# Mutating a minibinder against a Fis family regulator

The target is a Fis family transcriptional regulator from Oxalobacteraceae, possibly just one domain of it.

Target sequence: MKKPRNKKYRPRPVGAAGGLSVVAKCFARGEDAAPLNDGQLQDLGLAYWLNLEQLRSGAATEEAWSVVVTALNIGMALAESGVGVDHEQTFTGALAGAFRAKTRSARTKNFRLDGDAMRDIQAALAVHDQQMEIASRAQIVEAMNLVRQRVDEGHVYKDAA

Starting design, a 63-residue minibinder: MESASEKVIEQLESGKFTKNFARYVFLALSDEDARSKIIKKLRKLAKKNKFSFILYSLSKLII

Backbone model:
Amino acid sequence: MKKPRNKKYRPRPVGAAGGLSVVAKCFARGEDAAPLNDGQLQDLGLAYWLNLEQLRSGAATEEAWSVVVTALNIGMALAESGVGVDHEQTFTGALAGAFRAKTRSARTKNFRLDGDAMRDIQAALAVHDQQMEIASRAQIVEAMNLVRQRVDEGHVYKDAA
Amino acid sequence: MESASEKVIEQLESGKFTKNFARYVFLALSDEDARSKIIKKLRKLAKKNKFSFILYSLSKLII
């Protein structure tokens, strides 16, 4: 059973420019309740896992980071909505790791992940693969719309300062 | 018992890709010997003009 959040505090995505457009290219937006087909699942996996590889052994660009963060934001929103509900903390832990890389990027000029973040994000993306296998397209679109709404409203992770 | 590298090579050879193919590629690329084998296989497939969206996406790993 899904555990509702009744305390007004809600998990917040990490803000990432352009990540949602990359994910949206993998399937039509705003359409029907049909599940994703195998081709769409493969395309999403390639988008997420190859960009994670860029963070591990490539140039660790902001673009690669943004796509990975978008998968994590959608995974958190899906968990909130009941798809993989036991894994909310998996996604919040992974998002904290991604945020550490963003925080360092002003100094380092790249989005390289620390080892804990790499491990946490790998685990979260594996859960997300499972979420995408069982979720309907309607559930995924709703999760993407929620992420977009939260980012547009400024309800994102921020430095504690 | 099949390693991530073996799964990647088998799927590249057959052209039949599972839902988890991208994750297996990521896992396989952490090993330098496996990375070399996968890149050699991708170059061979590229010479034969056997491109799919999956192979095109993977070609971005080749430099």
């Amino acid at each position: 059973m899904k555990k509702p959040r009744n305390k007004k505090y809600r998990p917040r995505p990490v803000g990432a420019a352009g990540g949602l457009s990359v994910v949206a290219k993998c399937f039509a937006r705003g359409e029907d309740a049909a599940p994703l087909n195998d081709g769409q699942l493969q395309d999403l996996g390639l988008a997420y896992w190859l960009n994670l590889e860029q963070l591990r052994s490539g140039a660790a660009t902001e673009e690669a980071w943004s796509v990975v963060v978008t998968a994590l934001n959608i995974g958190m929103a899906l968990a909130e909505s009941g798809v993989g509900v036991d894994h909310e903390q998996t996604f919040t832990g992974a998002l904290a790791g991604a945020f550490r890389a963003k925080t360092r990027s002003a100094r380092t000029k790249n989005f390289r992940l620390d080892g804990d973040a790499m491990r946490d994000i790998q685990a979260a993306l594996a859960v997300h693969d499972q979420q995408m296998e069982i979720a309907s397209r309607a559930q995924i679109v709703e999760a993407m719309n929620l992420v977009r709404q939260r980012v547009d409203e400024g309800h994102v992770y921020k430095d504690a300062a | 018992m099949e390693s991530a590298s073996e799964k990647v090579i088998e799927q590249l050879e057959s052209g039949k890709f599972t839902k988890n193919f991208a994750r297996y590629v990521f896992l396989a690329l952490s090993d330098e010997d496996a990375r070399s084998k996968i890149i050699k296989k991708l170059r061979k497939l590229a010479k034969k003009n056997k491109f799919s969206f999956i192979l095109y996406s993977l070609s971005k790993l080749i430099i």

All structures and binding outcomes here are predictions, untested by experiment.

The binder meets a helical patch of the target, mainly through its helices 2 and 4. On helix 2, A22 nestles against target G45, L46 and W49, R23 lies on W49, and F26 spreads from W49 to R56 and Q122. Helix 4 covers target L46 and L50 with I54, S57, L58 and L61. Binder R35, on helix 3, forms a salt bridge with target E53.

Each mutant is made from the parent, the best design so far, and compared with it.

## 1. S30->N/K60->S

S30 on helix 2 grazes target R56, and K60 on helix 4 grazes target Q54. With this pair, predicted binding goes up, and the mutant becomes the parent.

N30 remains marginal, while S60 rests against Q54 and hydrogen-bonds to it. A short hydroxyl side chain may suit that amide better than a flexible lysine, though the two mutations share the credit.

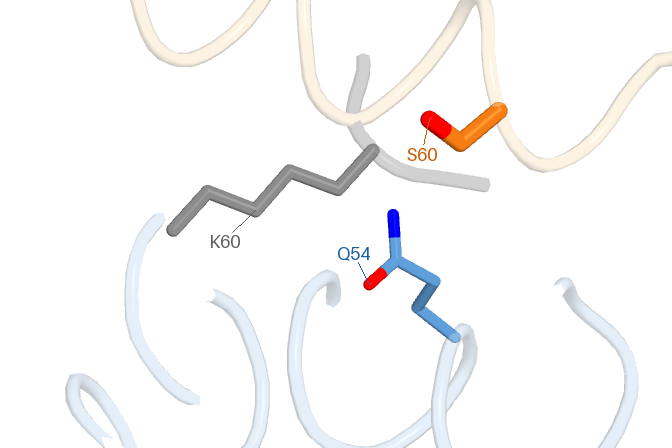
K60->S beside target Q54, with the old binder laid onto the new pose, the old side chain gray, the new one orange and target residues blue. Only one of the repeated predictions is pictured each time, with dashes for its possible hydrogen bonds; the text counts only contacts that most of the models share.

## 2. A22->P

A22 sits early in helix 2, against target G45, L46 and W49. The computed binding call is much weaker than the parent, which stays.

The mutant has no reliable pose. Proline may disturb the local backbone in this parent, but it is often tolerated near the start of a helix, so the cause is uncertain.

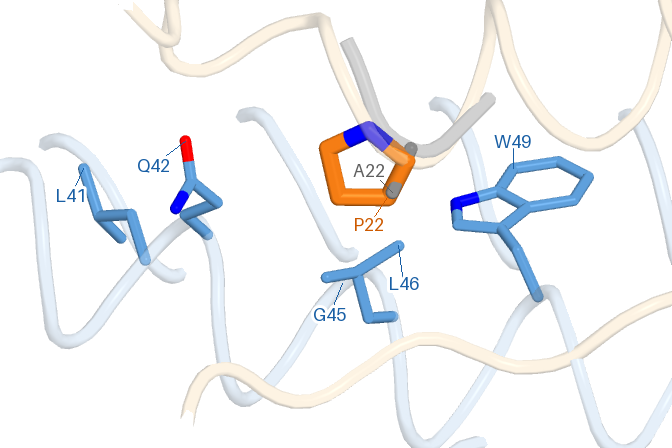
A22->P laid onto the parent's pose, with target L41, Q42, G45, L46 and W49.

## 3. A22->W/F53->H

A22 again faces target G45, L46 and W49, while F53 on helix 4 touches target V22. Our calculations indicate that the pair strongly disfavors complex formation, and it is dropped.

No pose can be trusted. Tryptophan is probably too large for the space alanine fills, although the more polar H53 could also contribute.

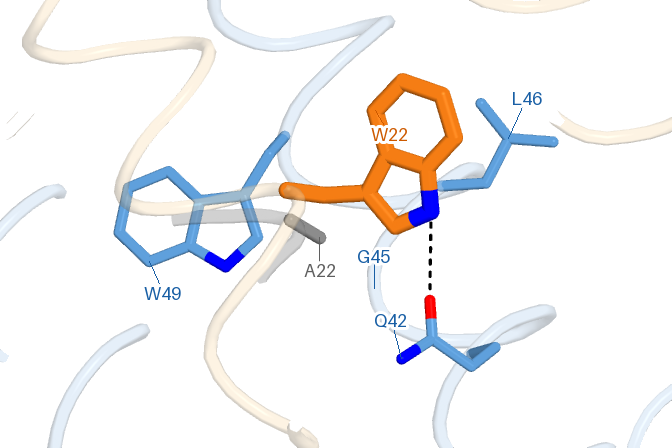
A22->W among target Q42, G45, L46 and W49.

## 4. F17->L/F51->S

Both phenylalanines are in loops, F17 against target Q42 and F51 against target D43. Predicted binding rises, and both mutations are carried forward.

L17 keeps the Q42 contact, and S51 only brushes D43. On helix 4, Y56 gains a hydrogen bond to target E63, and S57 meets target L50. Removing a bulky ring from beside an aspartate may let this helix settle, but neither mutation is tested alone.

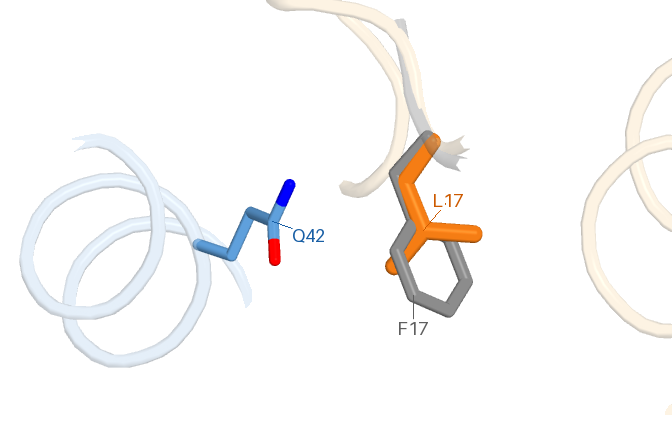
F17->L next to target Q42.

## 5. R23->I/S60->N

R23 lies along target W49, and S60 now makes only slight contact with target Q54. The predicted call is a large weakening, so the parent is kept.

I23 still touches W49 and N60 leans on Q54, so the contacts do not explain the loss. Arginine may better suit a tryptophan ring with the acidic target D129 nearby.

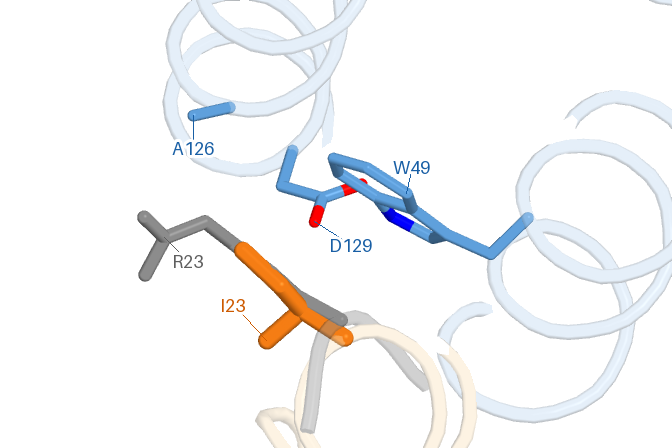
R23->I with target W49, A126 and D129.

## 6. F21->Y/V25->I

On helix 2, F21 contacts target L46, and V25 skims target L46 and L50. The calculations strongly disfavor this complex, and neither mutation is kept.

The binder finds no dependable placement. Each mutation enlarges a side chain facing the target's leucines, so crowding is plausible, as is an unsatisfied tyrosine hydroxyl.

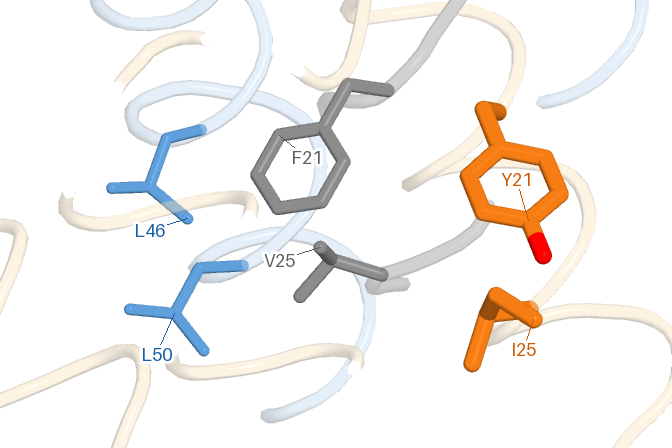
F21->Y/V25->I facing target L46 and L50.

## 7. R23->L/R35->Y

R23 rests on target W49, while R35 pairs with target E53 and hydrogen-bonds to target S57. Modelled binding falls steeply, leaving the parent in place.

There is no credible pose to inspect. Losing both positive charges near target E53 and D129 is a likely cost, but their shares cannot be separated.

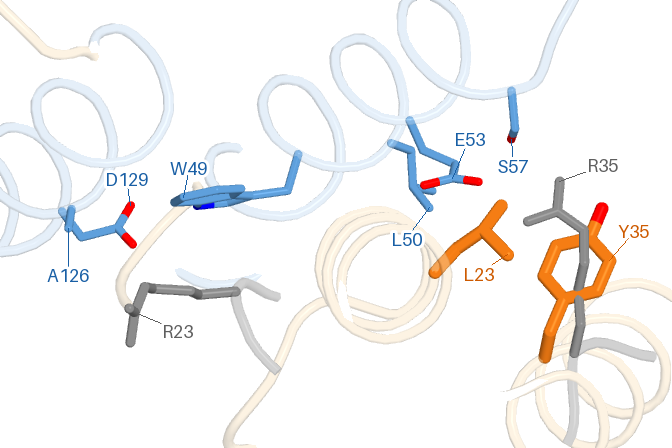
R23->L/R35->Y laid onto the parent's pose, with target W49, L50, E53, S57, A126 and D129.

## 8. R35->A/L58->V

R35 holds target E53 and S57, and L58 on helix 4 covers target L50. The computed call is far weaker than the parent, and the mutant is discarded.

The binder shifts, neither new residue keeps a steady target contact, and L61 leaves target Q54. Shortening both side chains probably removes a charged anchor and hydrophobic support together.

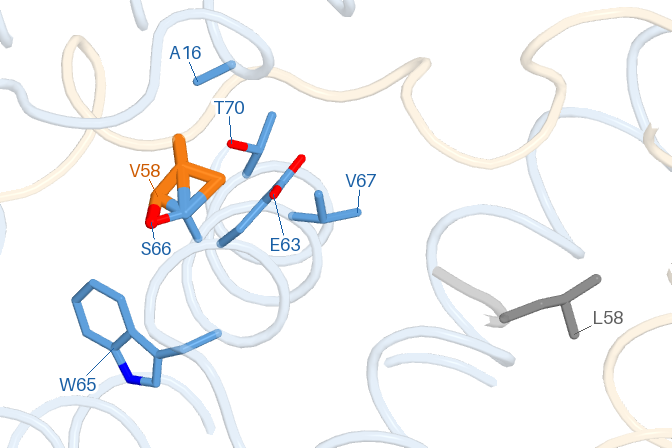
L58->V, with the old binder laid onto the new pose, showing target A16, E63, W65, S66, V67 and T70.

## 9. L17->E

Loop residue L17 leans on target Q42. Our calculations indicate that glutamate disfavors complex formation, so leucine stays.

E17 lies against target D38 instead, while F21 picks up Q42 and V25 picks up target L46. Repulsion between the two acidic side chains may outweigh those gains.

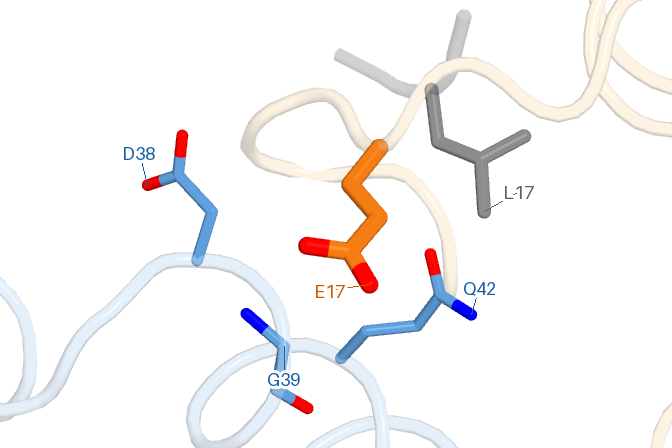
L17->E near target D38, G39 and Q42.

## 10. N30->Q

N30 on helix 2 now rests against target R56. Predicted binding goes up, making this mutant the parent.

Q30 keeps that contact, but F26 loses its backbone hydrogen bond to R56, and binder R35 comes close to the same positive residue. These contacts do not account for the gain. Glutamine's greater helix preference may help.

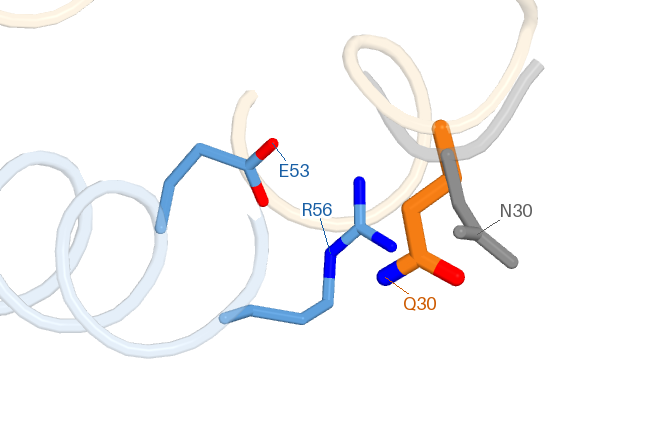
N30->Q beside target E53 and R56.

## 11. F53->Y/S57->V

On helix 4, F53 touches target V22 and A47, while S57 touches target L50 and hydrogen-bonds to target N51. The predicted call is improved binding, and the pair joins the parent.

Y53 retains the ring's contacts and adds a hydrogen bond to N51, and V57 fits against L50 and N51. The mutations look complementary: tyrosine takes over the polar role, while valine gives L50 a nonpolar neighbor.

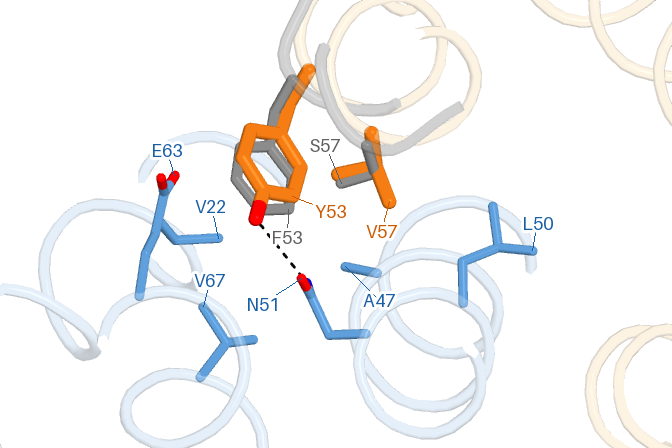
F53->Y/S57->V with target V22, A47, L50, N51, E63 and V67.

## 12. I54->N/Y56->K

I54 covers target L46 and A47, and Y56 lies against target E63 with a hydrogen bond. The pair is computed to be about neutral for complex formation, so the parent stands.

N54 still touches L46 and hydrogen-bonds to the backbone of target D43 and A47. K56 forms a salt bridge with E63, which also gains a hydrogen bond from Y53. The new polar contacts may merely repay the lost packing and the cost of shedding water.

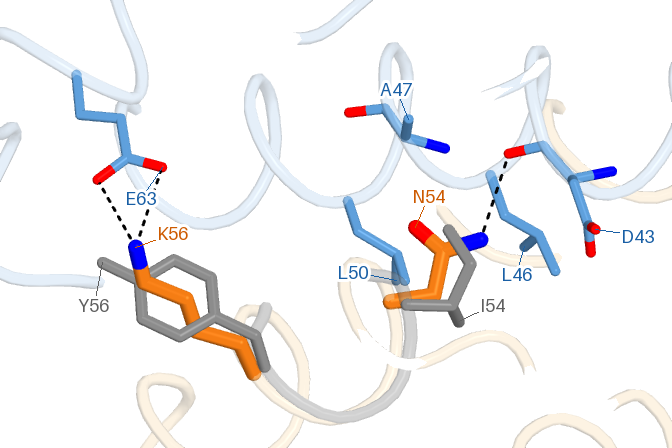
I54->N/Y56->K with target D43, L46, A47, L50 and E63.

## 13. Q30->N/I54->N

Q30 contacts target R56, and I54 contacts target L46 and A47. Predicted binding stays put, as does the parent.

N30 keeps touching R56, F26 regains its backbone hydrogen bond there, and R35 moves clear of that like charge. N54 repeats its bonds to the target backbone. Either glutamine's advantage at 30 is modest, or N54 offsets its loss.

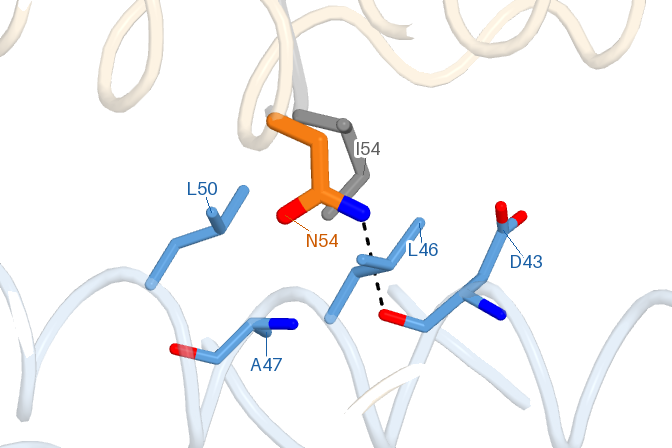
I54->N with target D43, L46, A47 and L50.

## 14. A22->P/N49->R

A22 sits against target G45, L46 and W49, while N49 on helix 3 has no lasting target contact. The computed call is essentially unchanged, and the pair is not adopted.

P22 keeps alanine's contacts and adds target Q42. R49 hydrogen-bonds to Q42 and forms a salt bridge with target D43, while S60 loses a hydrogen bond to target Q54. Proline can therefore fit here, unlike in mutant 2, perhaps thanks to R49 or to the mutations accumulated since.

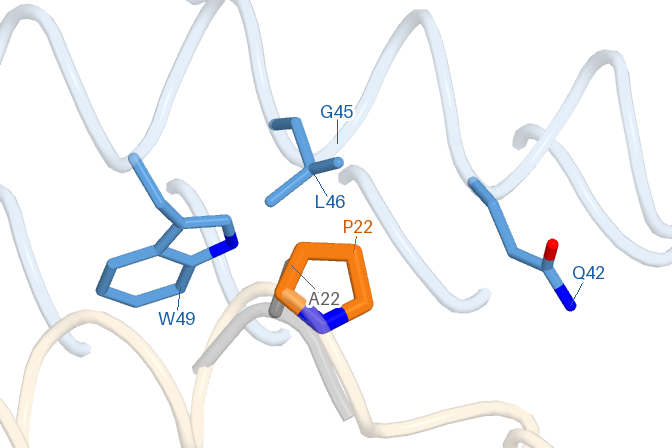
A22->P among target Q42, G45, L46 and W49.

## 15. R35->Y/Y53->L

R35 engages target E53 and S57, close to R56. Y53 touches target V22 and A47 and hydrogen-bonds to N51. Our calculations indicate that the pair strongly disfavors the complex, and the parent is retained.

Y35 hardly reaches E53, and L53 keeps only V22. Binder V25, S51 and S60 also lose interactions with target L46, D43 and Q54, respectively. Removing both polar anchors seems to loosen the wider interface.

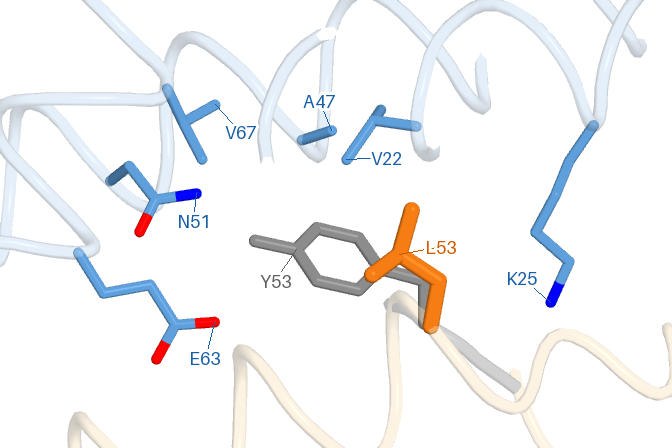
Y53->L with target V22, K25, A47, N51, E63 and V67.

## 16. N49->R/I54->N

N49 makes no consistent target contact, and I54 lies on target L46 and A47. Modelled binding holds level, so neither mutation is carried forward.

R49 again reaches target Q42 and D43, and N54 touches L46 and bonds to the backbone of D43 and A47. Exposed polar contacts compete with water, which may explain the lack of gain.

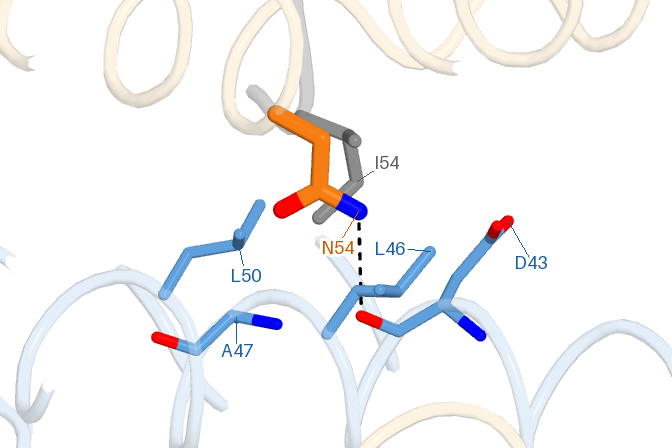
I54->N beside target D43, L46, A47 and L50.

## 17. F21->L/L61->F

F21 now only grazes target L46, and L61 on helix 4 spans target L50, E53 and Q54. The predicted call is about equal to the parent, which remains.

L21 contacts target Q42, and F61 keeps the same partners as leucine. Both sites appear to tolerate a different large nonpolar side chain, at least in combination.

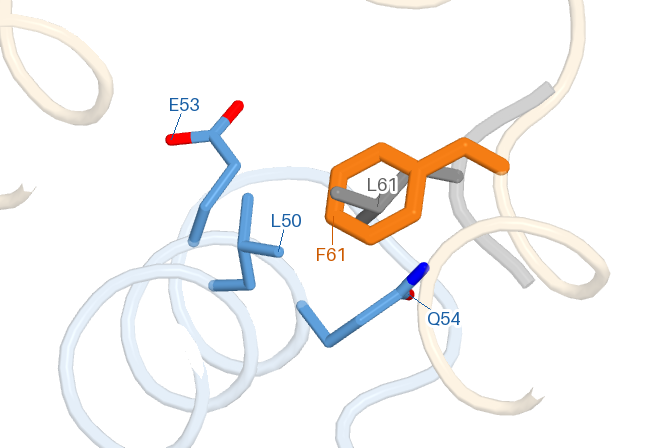
L61->F against target L50, E53 and Q54.

## The final design

The best design is mutant 11, carrying F17->L/S30->Q/F51->S/F53->Y/S57->V/K60->S. It is predicted to bind far better than the start, with a confidently modelled interface.

Final sequence: MESASEKVIEQLESGKLTKNFARYVFLALQDEDARSKIIKKLRKLAKKNKSSYILYVLSSLII

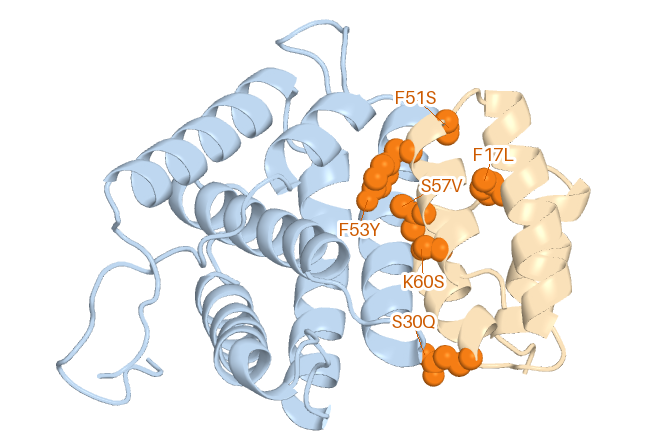
The whole final complex, with the target pale blue, the binder pale orange and the side chains that differ from the start as orange spheres.

## What this target wants

The predictions favor nonpolar cover over target L46, W49 and L50. Binder helix 2 supplies it with a compact residue at 22, V25 and the broad ring of F26, which is never varied. Helix 4 supplies I54, V57, L58 and a large nonpolar residue at 61.

Around this core, they favor arginine at binder 35 for target E53 and arginine at 23 along target W49. Every mutant replacing either is predicted to be far worse, though each also carries a second mutation. The favored polar partners are binder Y53 for target N51, Q30 for R56, S51 for D43 and S60 for Q54. Of these, only Q30 is tested alone.

The predictions argue against an acidic residue at binder 17, near target D38. Less certainly, they disfavor added bulk at 21, 22 and 25 and a shorter side chain at 58, while proline at 22 depends on context. Extra polar contacts from 49, 54 and 56 bring no predicted gain in the combinations tried.